# A nanobody against a pyridoxamine 5'-phosphate oxidase domain protein

The target was a bacterial protein containing a pyridoxamine 5'-phosphate oxidase N-terminal domain, and the binder was a 116-residue nanobody.

Target sequence: MDLLNHAARAALTAGHLAHLVTLDPDGAPQVSIVWTGLDADEIVTGHLFATKKVRNCERDPRVAISLETGGRNEMGLDNYLVVHGTARIQEGGAPELLQRLAAVYLGPGVPFPPMPDPPPGFVLRTSPTRVLGVGPWGV

Starting nanobody: QLQLVESGGGLVQAGGSMRLSCAASGSIIDDFMGWHRQAPGKQRELVAAIIEGNTYYMDSVKGRFTISRDNTKNTVYLQMNSLKVEDTAVYYCARRREVFMRADYWGQGTQVTVSS

A model of the two together, with the target as the first chain:
């Protein structure tokens, strides 16, 4: 069975800011804000530079991604989605992915990244291992 | 409130060198710090940036410009060598907390004029 149902896939592509959690060398969590997309069954995030989150995933591929998704349950609690997974690093492709995601997050036709000649960067590709949350995620 | 103050601009002959400084009123150690420039009648463009030991340069300045940071002085530098007339612009220092966020603090700018 596919861990991401249709509702979860829609939430991951709807332009919600997501928290990406990676593990520092000492095992401490590192949290950063990312845009998310989907390619088939992988959650994709784009990164222009080899910053801490990218270096963390190279060393330890375990990640978590959380996002508030809009809407409330029957008790009035806000919905949210959490995906645990393993990330693999694709070198290159970040500007192209970020431009695709900018159409959702910023609006159609907005150029992104906001720099000339952006570096090819990295795409993190997260394969889900567990889905959690409040909402129509089937969990 | 963070303040950014640029200095070091002026008039220089083509082929010359100039070093710009951007002094911050507070810590910038974890920030994406960038130099932008705006030539007359053109849009402001990111020229160089530094974050976590990574550097970015637009293609037209690679090999000629070097960005660096002195964290003990909260200062970012732009060393500009082999200057060309087309480098003439107002140069601005800017900060953003994240790569994807708009710059939230800008300096007033410093003029660089390259004469032939």
């Amino acid at each position: 069975m596919d861990l991401l149902n249709h509702a979860a896939r829609a939430a991951l592509t709807a332009g919600h800011l997501a928290h990406l959690v990676t593990l520092d060398p000492d095992g401490a969590p590192q949290v950063s804000i990312v845009w998310t997309g989907l390619d088939a069954d992988e959650i994709v995030t784009g990164h222009l530079f080899a910053t801490k989150k990218v270096r963390n995933c190279e060393r330890d591929p375990r990640v978590a991604i959380s996002l508030e998704t809009g809407g409330r349950n029957e008790m009035g609690l806000d919905n949210y989605l959490v995906v645990h997974g393993t990330a693999r690093i694709q070198e290159g492709g970040a500007p192209e992915l970020l431009q695709r995601l900018a159409a959702v997050y910023l609006g159609p036709g907005v150029p992104f990244p906001p720099m000339p000649d952006p570096p090819p960067g990295f795409v993190l590709r997260t394969s889900p291992t567990r889905v959690l949350g409040v909402g129509p995620w089937g969990v | 409130q963070l303040q950014l103050v640029e200095s070091g601009g002026g008039l220089v002959q083509a082929g010359g060198s100039m070093r710009l400084s951007c002094a911050a009123s507070g810590s910038i150690i974890d920030d994406f710090m960038g130099w932008h420039r705006q030539a007359p009648g053109k849009q402001r463009e990111l020229v160089a940036a530094i974050i976590e030991g990574n550097t970015y340069y637009m293609d037209s300045v690679k090999g000629r410009f070097t960005i660096s940071r002195d964290n003990t002085k909260n200062t970012v530098y732009l060393q500009m060598n082999s200057l060309k007339v087309e480098d003439t612009a107002v140069y601005y220092c800017a900060r953003r907390r994240e790569v994807f966020m708009r710059a939230d603090y800008w300096g007033q700018g410093t003029q660089v004029t390259v004469s032939s």

The site on the target included a loop around F49, followed by the positively charged K52, K53 and R55. It also took in a nonpolar patch of I33, V34 and W35, and a proline-rich loop running from V110 to P119. Numbering is sequential along each chain and follows no antibody scheme.

Every effect on binding described here, like every structure, was predicted by computation and not measured. Each round made one change to the incumbent, the best design up to that point, and was compared with it.

## CDR2 beside target F49 and R55

Round 1 made I51R in CDR2, and the design ranked lower. Isoleucine had rested against target F49. Arginine kept that contact and reached T51, but binder D59 lost its backbone hydrogen bond to target D117, and binder V99 came away from F49. A long, charged side chain may have shifted how the nanobody sat. I51 stayed.

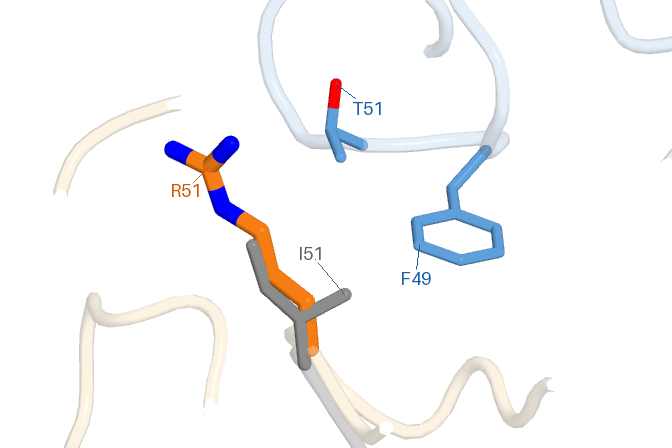
I51R beside target F49 and T51, with the old side chain in gray, the new one in orange and target residues in blue. Each close-up shows one of several predicted models, with close polar atoms joined by dashes; a bond that most other predictions lack is treated as absent in the text.

Round 2 made G53E in the same loop, and computed binding went up. Glycine had no lasting contact with the target, whereas glutamate formed a salt bridge with target R55. Placing a negative charge beside this basic stretch probably accounted for the gain, and the variant became the incumbent.

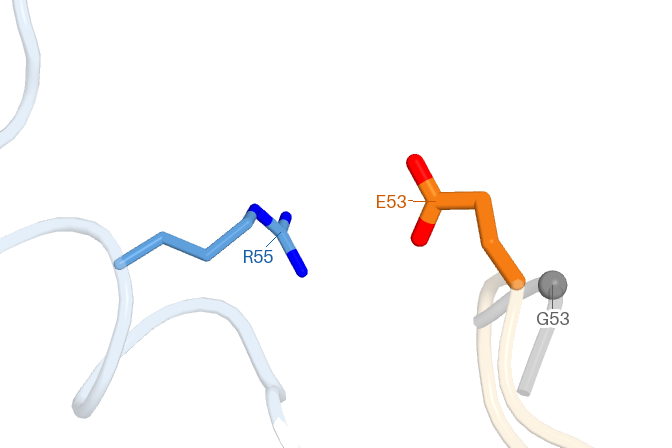
G53E shown with target R55.

Round 3 tried I51V, which left predicted binding about the same. In this incumbent, isoleucine lay against target F49 and T51, and valine touched both despite being a carbon shorter. Binder V99 also picked up target L48. Either branched, nonpolar side chain seemed adequate, and I51 was retained.

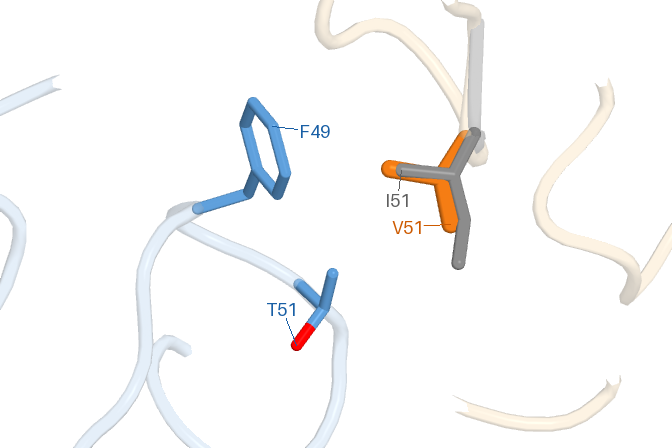
I51V next to target F49 and T51.

## CDR3 and the proline-rich loop

In round 4, the CDR3 change R96Q was predicted to strengthen binding. Arginine had leaned on target P114, while glutamine made no persistent contact. Elsewhere, binder V99 settled onto target I33, V34 and W35, as binder F100 left I33 and binder Y56 stopped packing against target P116. The benefit may therefore have been indirect, with CDR3 rearranging to seat valine on the nonpolar patch. Q96 was carried forward.

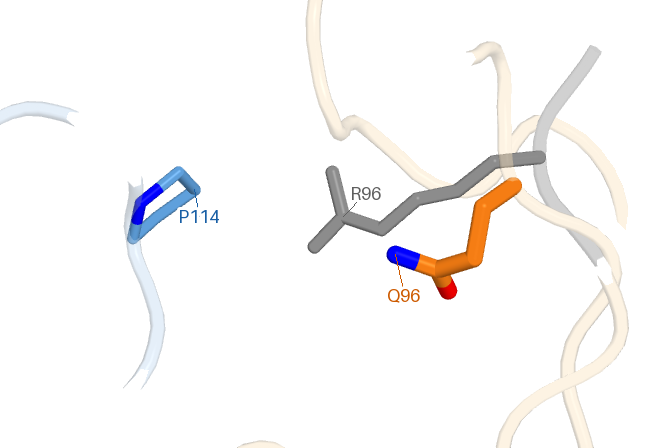
R96Q shown with target P114.

Round 5 introduced F100D, and the design ranked higher. Phenylalanine had been lying against target L17; aspartate only grazed W35, F112 and P114. Binder R102 gained contact with target P114, and binder M101 lost target M115. These contacts did not readily explain the result, although a small, charged residue may suit a partly exposed loop position. D100 joined the incumbent.

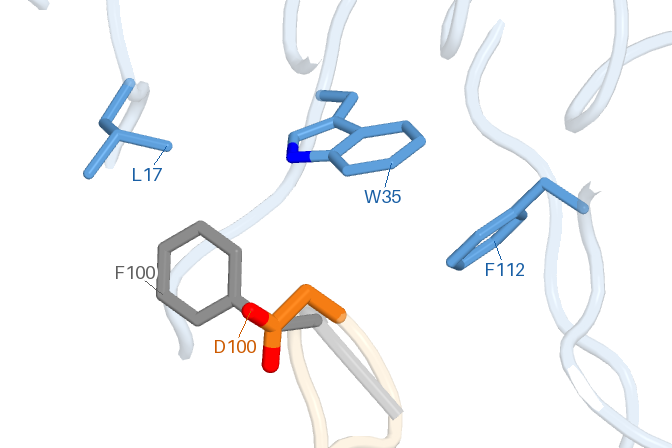
F100D among target L17, W35 and F112.

Round 6 tested D100L, and predicted binding was much weaker. Where aspartate had skimmed the surface, leucine pressed against target L98 and F112. However, binder E52 no longer packed against target K52, nor binder R102 against target P114. The new hydrophobic contact may have come at the expense of the wider fit, and the change was dropped.

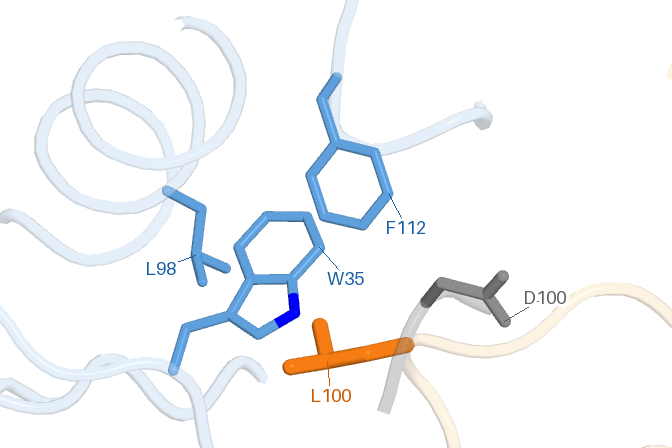
D100L with target W35, L98 and F112.

## The flanks of CDR2 and the base of CDR3

With Y56I in round 7, computed binding went down. The CDR2 tyrosine had spanned target F49 and M115 and hydrogen-bonded to the backbone of P116. Isoleucine preserved the nonpolar contacts but had no hydroxyl for that bond. Several other contacts shifted, and binder N54 lost its hydrogen bond to the backbone of target A50. New packing elsewhere apparently did not compensate, and Y56 remained.

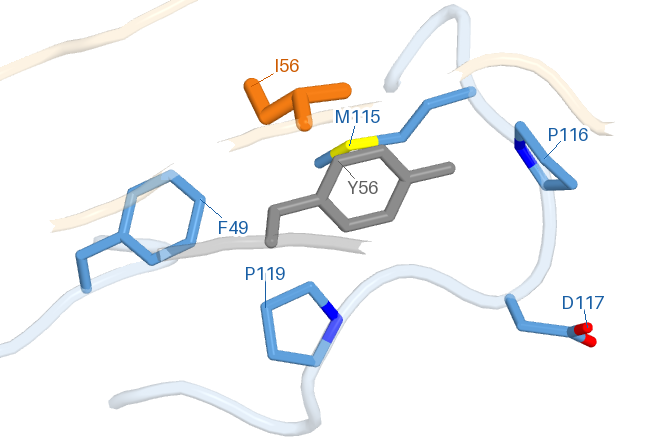
Y56I with target F49, M115, P116, D117 and P119.

Round 8 made A103P at the base of CDR3, and the ranking hardly moved. Neither alanine nor proline held a contact with the target. Proline restricts the backbone, but the loop seemed to accept that with no evident cost or benefit. The incumbent kept A103.

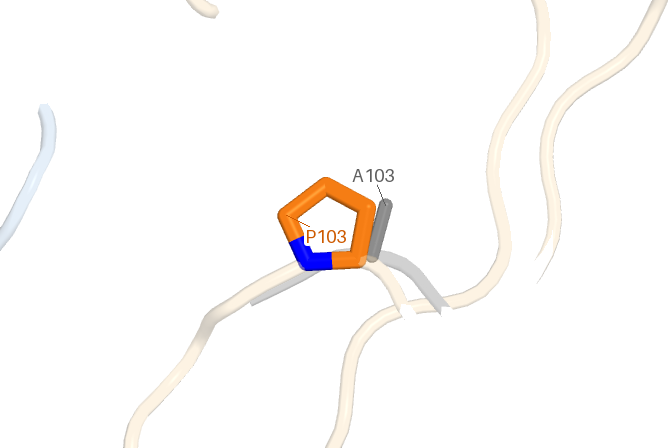
A103P, with no target residue near enough to be drawn.

In round 9, E52L in CDR2 was predicted to weaken binding greatly. Glutamate had lain along target T51 and K52, hydrogen-bonded to the K52 backbone and formed a salt bridge with R55. Leucine merely brushed T51 and K52. Having no carboxylate, it could replace neither polar interaction, which likely explained the large drop. E52 was kept.

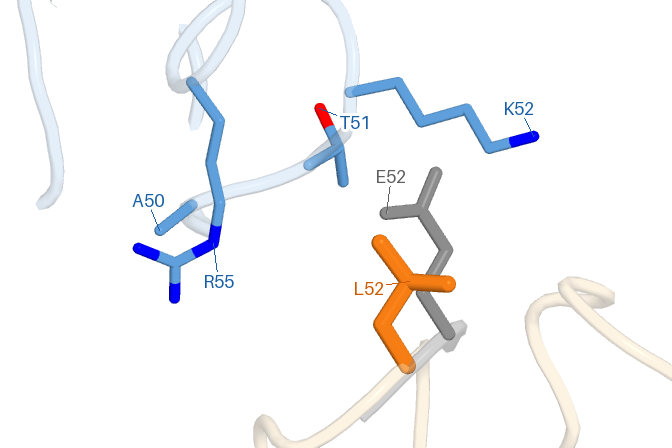
E52L beside target A50, T51, K52 and R55.

## CDR3 near target W35 and P114

Round 10 tried V99I, and computed binding was essentially unchanged. Valine already covered target I33, V34 and W35. Isoleucine covered the same patch and extended to L17, but the added reach appeared to be worth little. The change was not adopted.

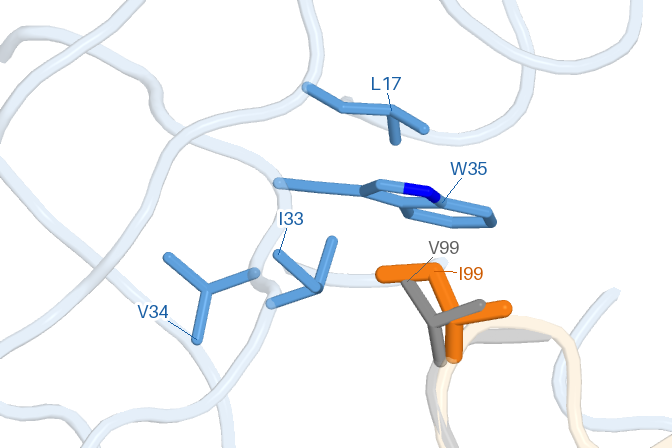
V99I among target L17, I33, V34 and W35.

R102F, in round 11, ranked about level with the incumbent. Arginine had rested on target P114, and phenylalanine met both P114 and F112. Aromatic rings often pair well with proline and with other rings, yet the extra contact brought no clear advantage here. R102 stayed.

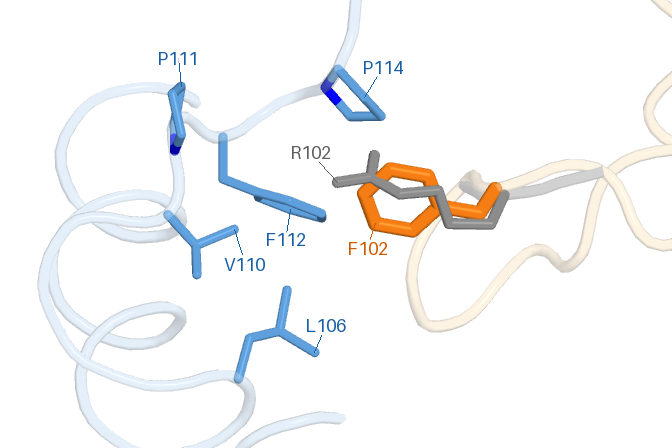
R102F with target L106, V110, P111, F112 and P114.

## CDR2 and CDR3 along the target's loops

Round 12 made N54G in CDR2, and predicted binding was weaker. Asparagine had sat against target F49 and A50 and hydrogen-bonded to the A50 backbone; glycine held none of these contacts. Binder Y56 gained target P119, but binder D59 lost its backbone hydrogen bond to target D117. The asparagine probably helped fasten CDR2 to the target's loop, and it was retained.

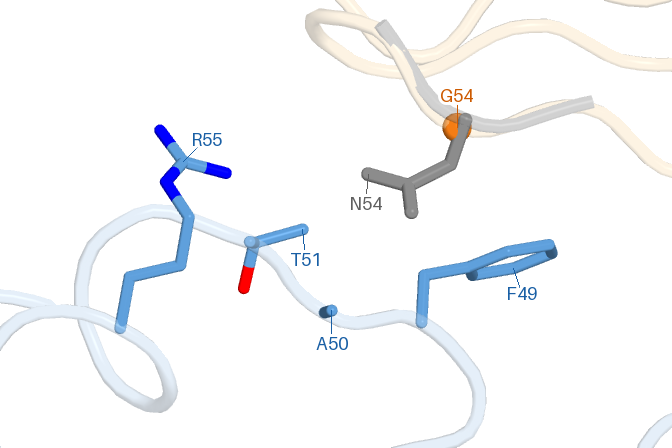
N54G next to target F49, A50, T51 and R55.

Round 13 tested D100A in CDR3, which ranked lower. Alanine traded aspartate's glancing contacts for packing against target L106. Binder M101 regained target M115, while binder R102 lost target P114. Since phenylalanine, leucine and alanine all ranked below aspartate, small size alone seemed insufficient. Charge or polarity may have mattered, perhaps by influencing the shape of the loop. D100 remained.

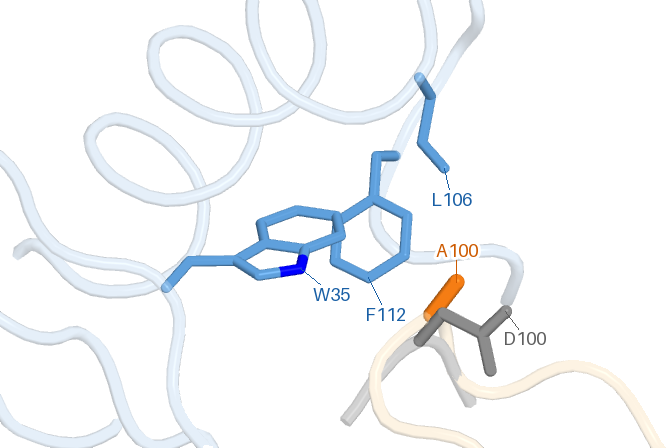
D100A shown with target W35, L106 and F112.

In round 14, E52D sent computed binding down. Aspartate kept the negative charge but made only faint contact with target T51, K52 and R55, without glutamate's salt bridge or backbone hydrogen bond. Being a carbon shorter, it apparently lacked the necessary reach. The incumbent kept glutamate.

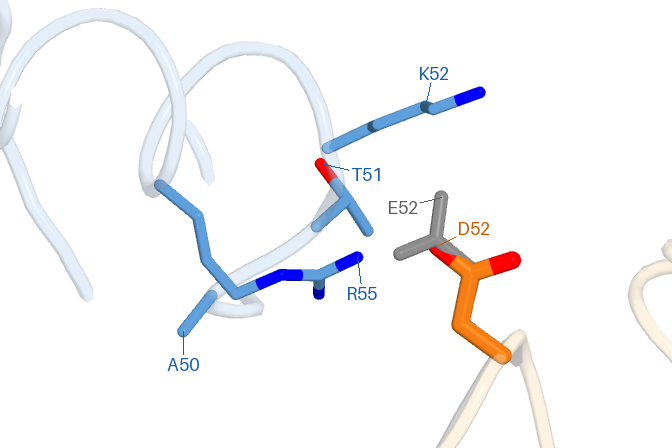
E52D beside target A50, T51, K52 and R55.

Round 15 introduced R102Q, with no appreciable effect on predicted binding. Glutamine gave up arginine's contact with target P114, while binder M101 gained target M115. The P114 contact thus looked dispensable, so its loss alone was unlikely to explain the results at binder position 100. R102 was left in place.

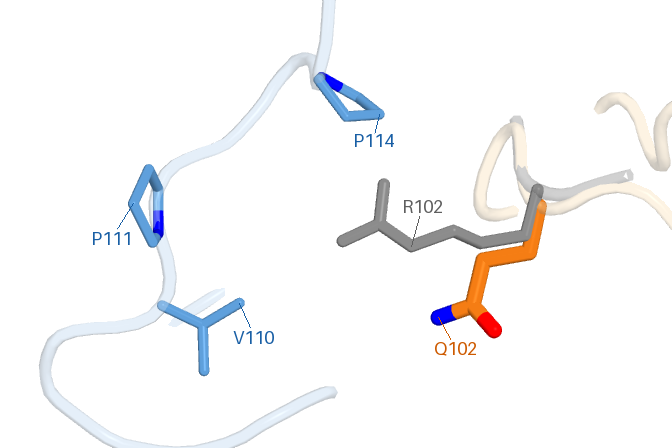
R102Q with target V110, P111 and P114.

Round 16 made Y56D, which was predicted to weaken binding. Aspartate still touched target F49 but lost tyrosine's contact with M115 and its hydrogen bond to the P116 backbone, although binder M101 moved onto M115. Like isoleucine, aspartate was probably too short to reach that backbone, and it also offered little nonpolar surface. The change was discarded.

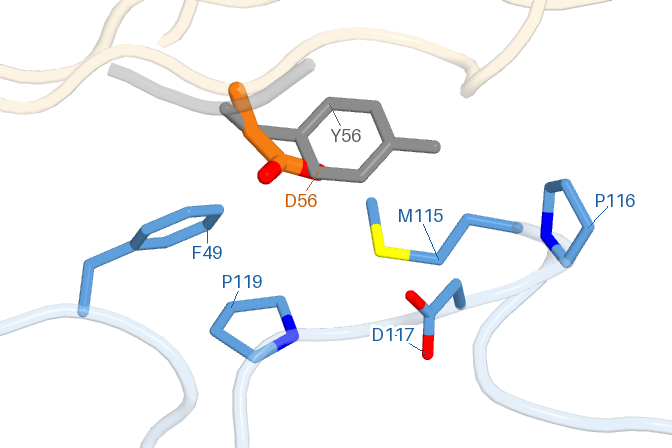
Y56D among target F49, M115, P116, D117 and P119.

## The whole interface

The best design overall carried G53E, R96Q and F100D. It ranked far higher than the start, and its interface was predicted with confidence.

Final nanobody: QLQLVESGGGLVQAGGSMRLSCAASGSIIDDFMGWHRQAPGKQRELVAAIIEENTYYMDSVKGRFTISRDNTKNTVYLQMNSLKVEDTAVYYCARQREVDMRADYWGQGTQVTVSS

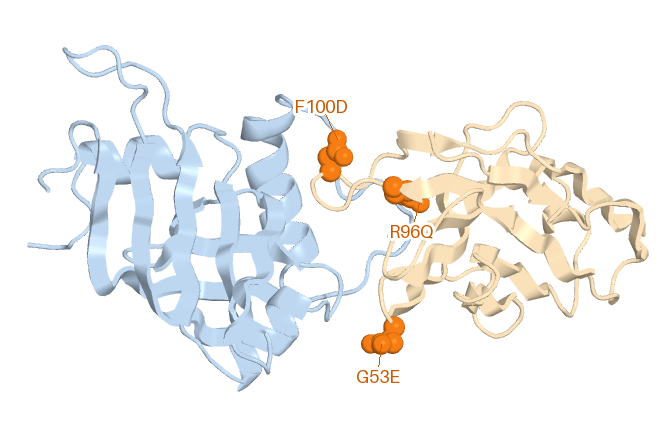
The final complex, with the target in pale blue, the binder in pale orange and side chains that differ from the start as orange spheres.

The predictions favored a CDR2 that combined packing around target F49 with hydrogen bonds to the target's backbone. Binder position 52 needed glutamate's charge and length to engage target K52 and R55. Asparagine at 54 bonded to target A50, tyrosine at 56 bridged the two target loops, and isoleucine or valine suited 51. Glutamate was preferred to glycine at 53, although its salt bridge was not among the final design's contacts.

In CDR3, the predictions favored a branched, nonpolar residue at 99 against target I33, V34 and W35, glutamine over arginine at 96, and aspartate at 100. Positions 102 and 103 tolerated the changes tried. Binder E98 paired with target K53, and binder L46, M58, D59 and M101 lined the proline-rich loop, but none of these was varied. The choices to avoid were arginine at 51, a shorter or nonpolar side chain at 52, loss of the hydrogen-bonding groups at 54 and 56, and a nonpolar residue at 100, even one that touched the target more closely.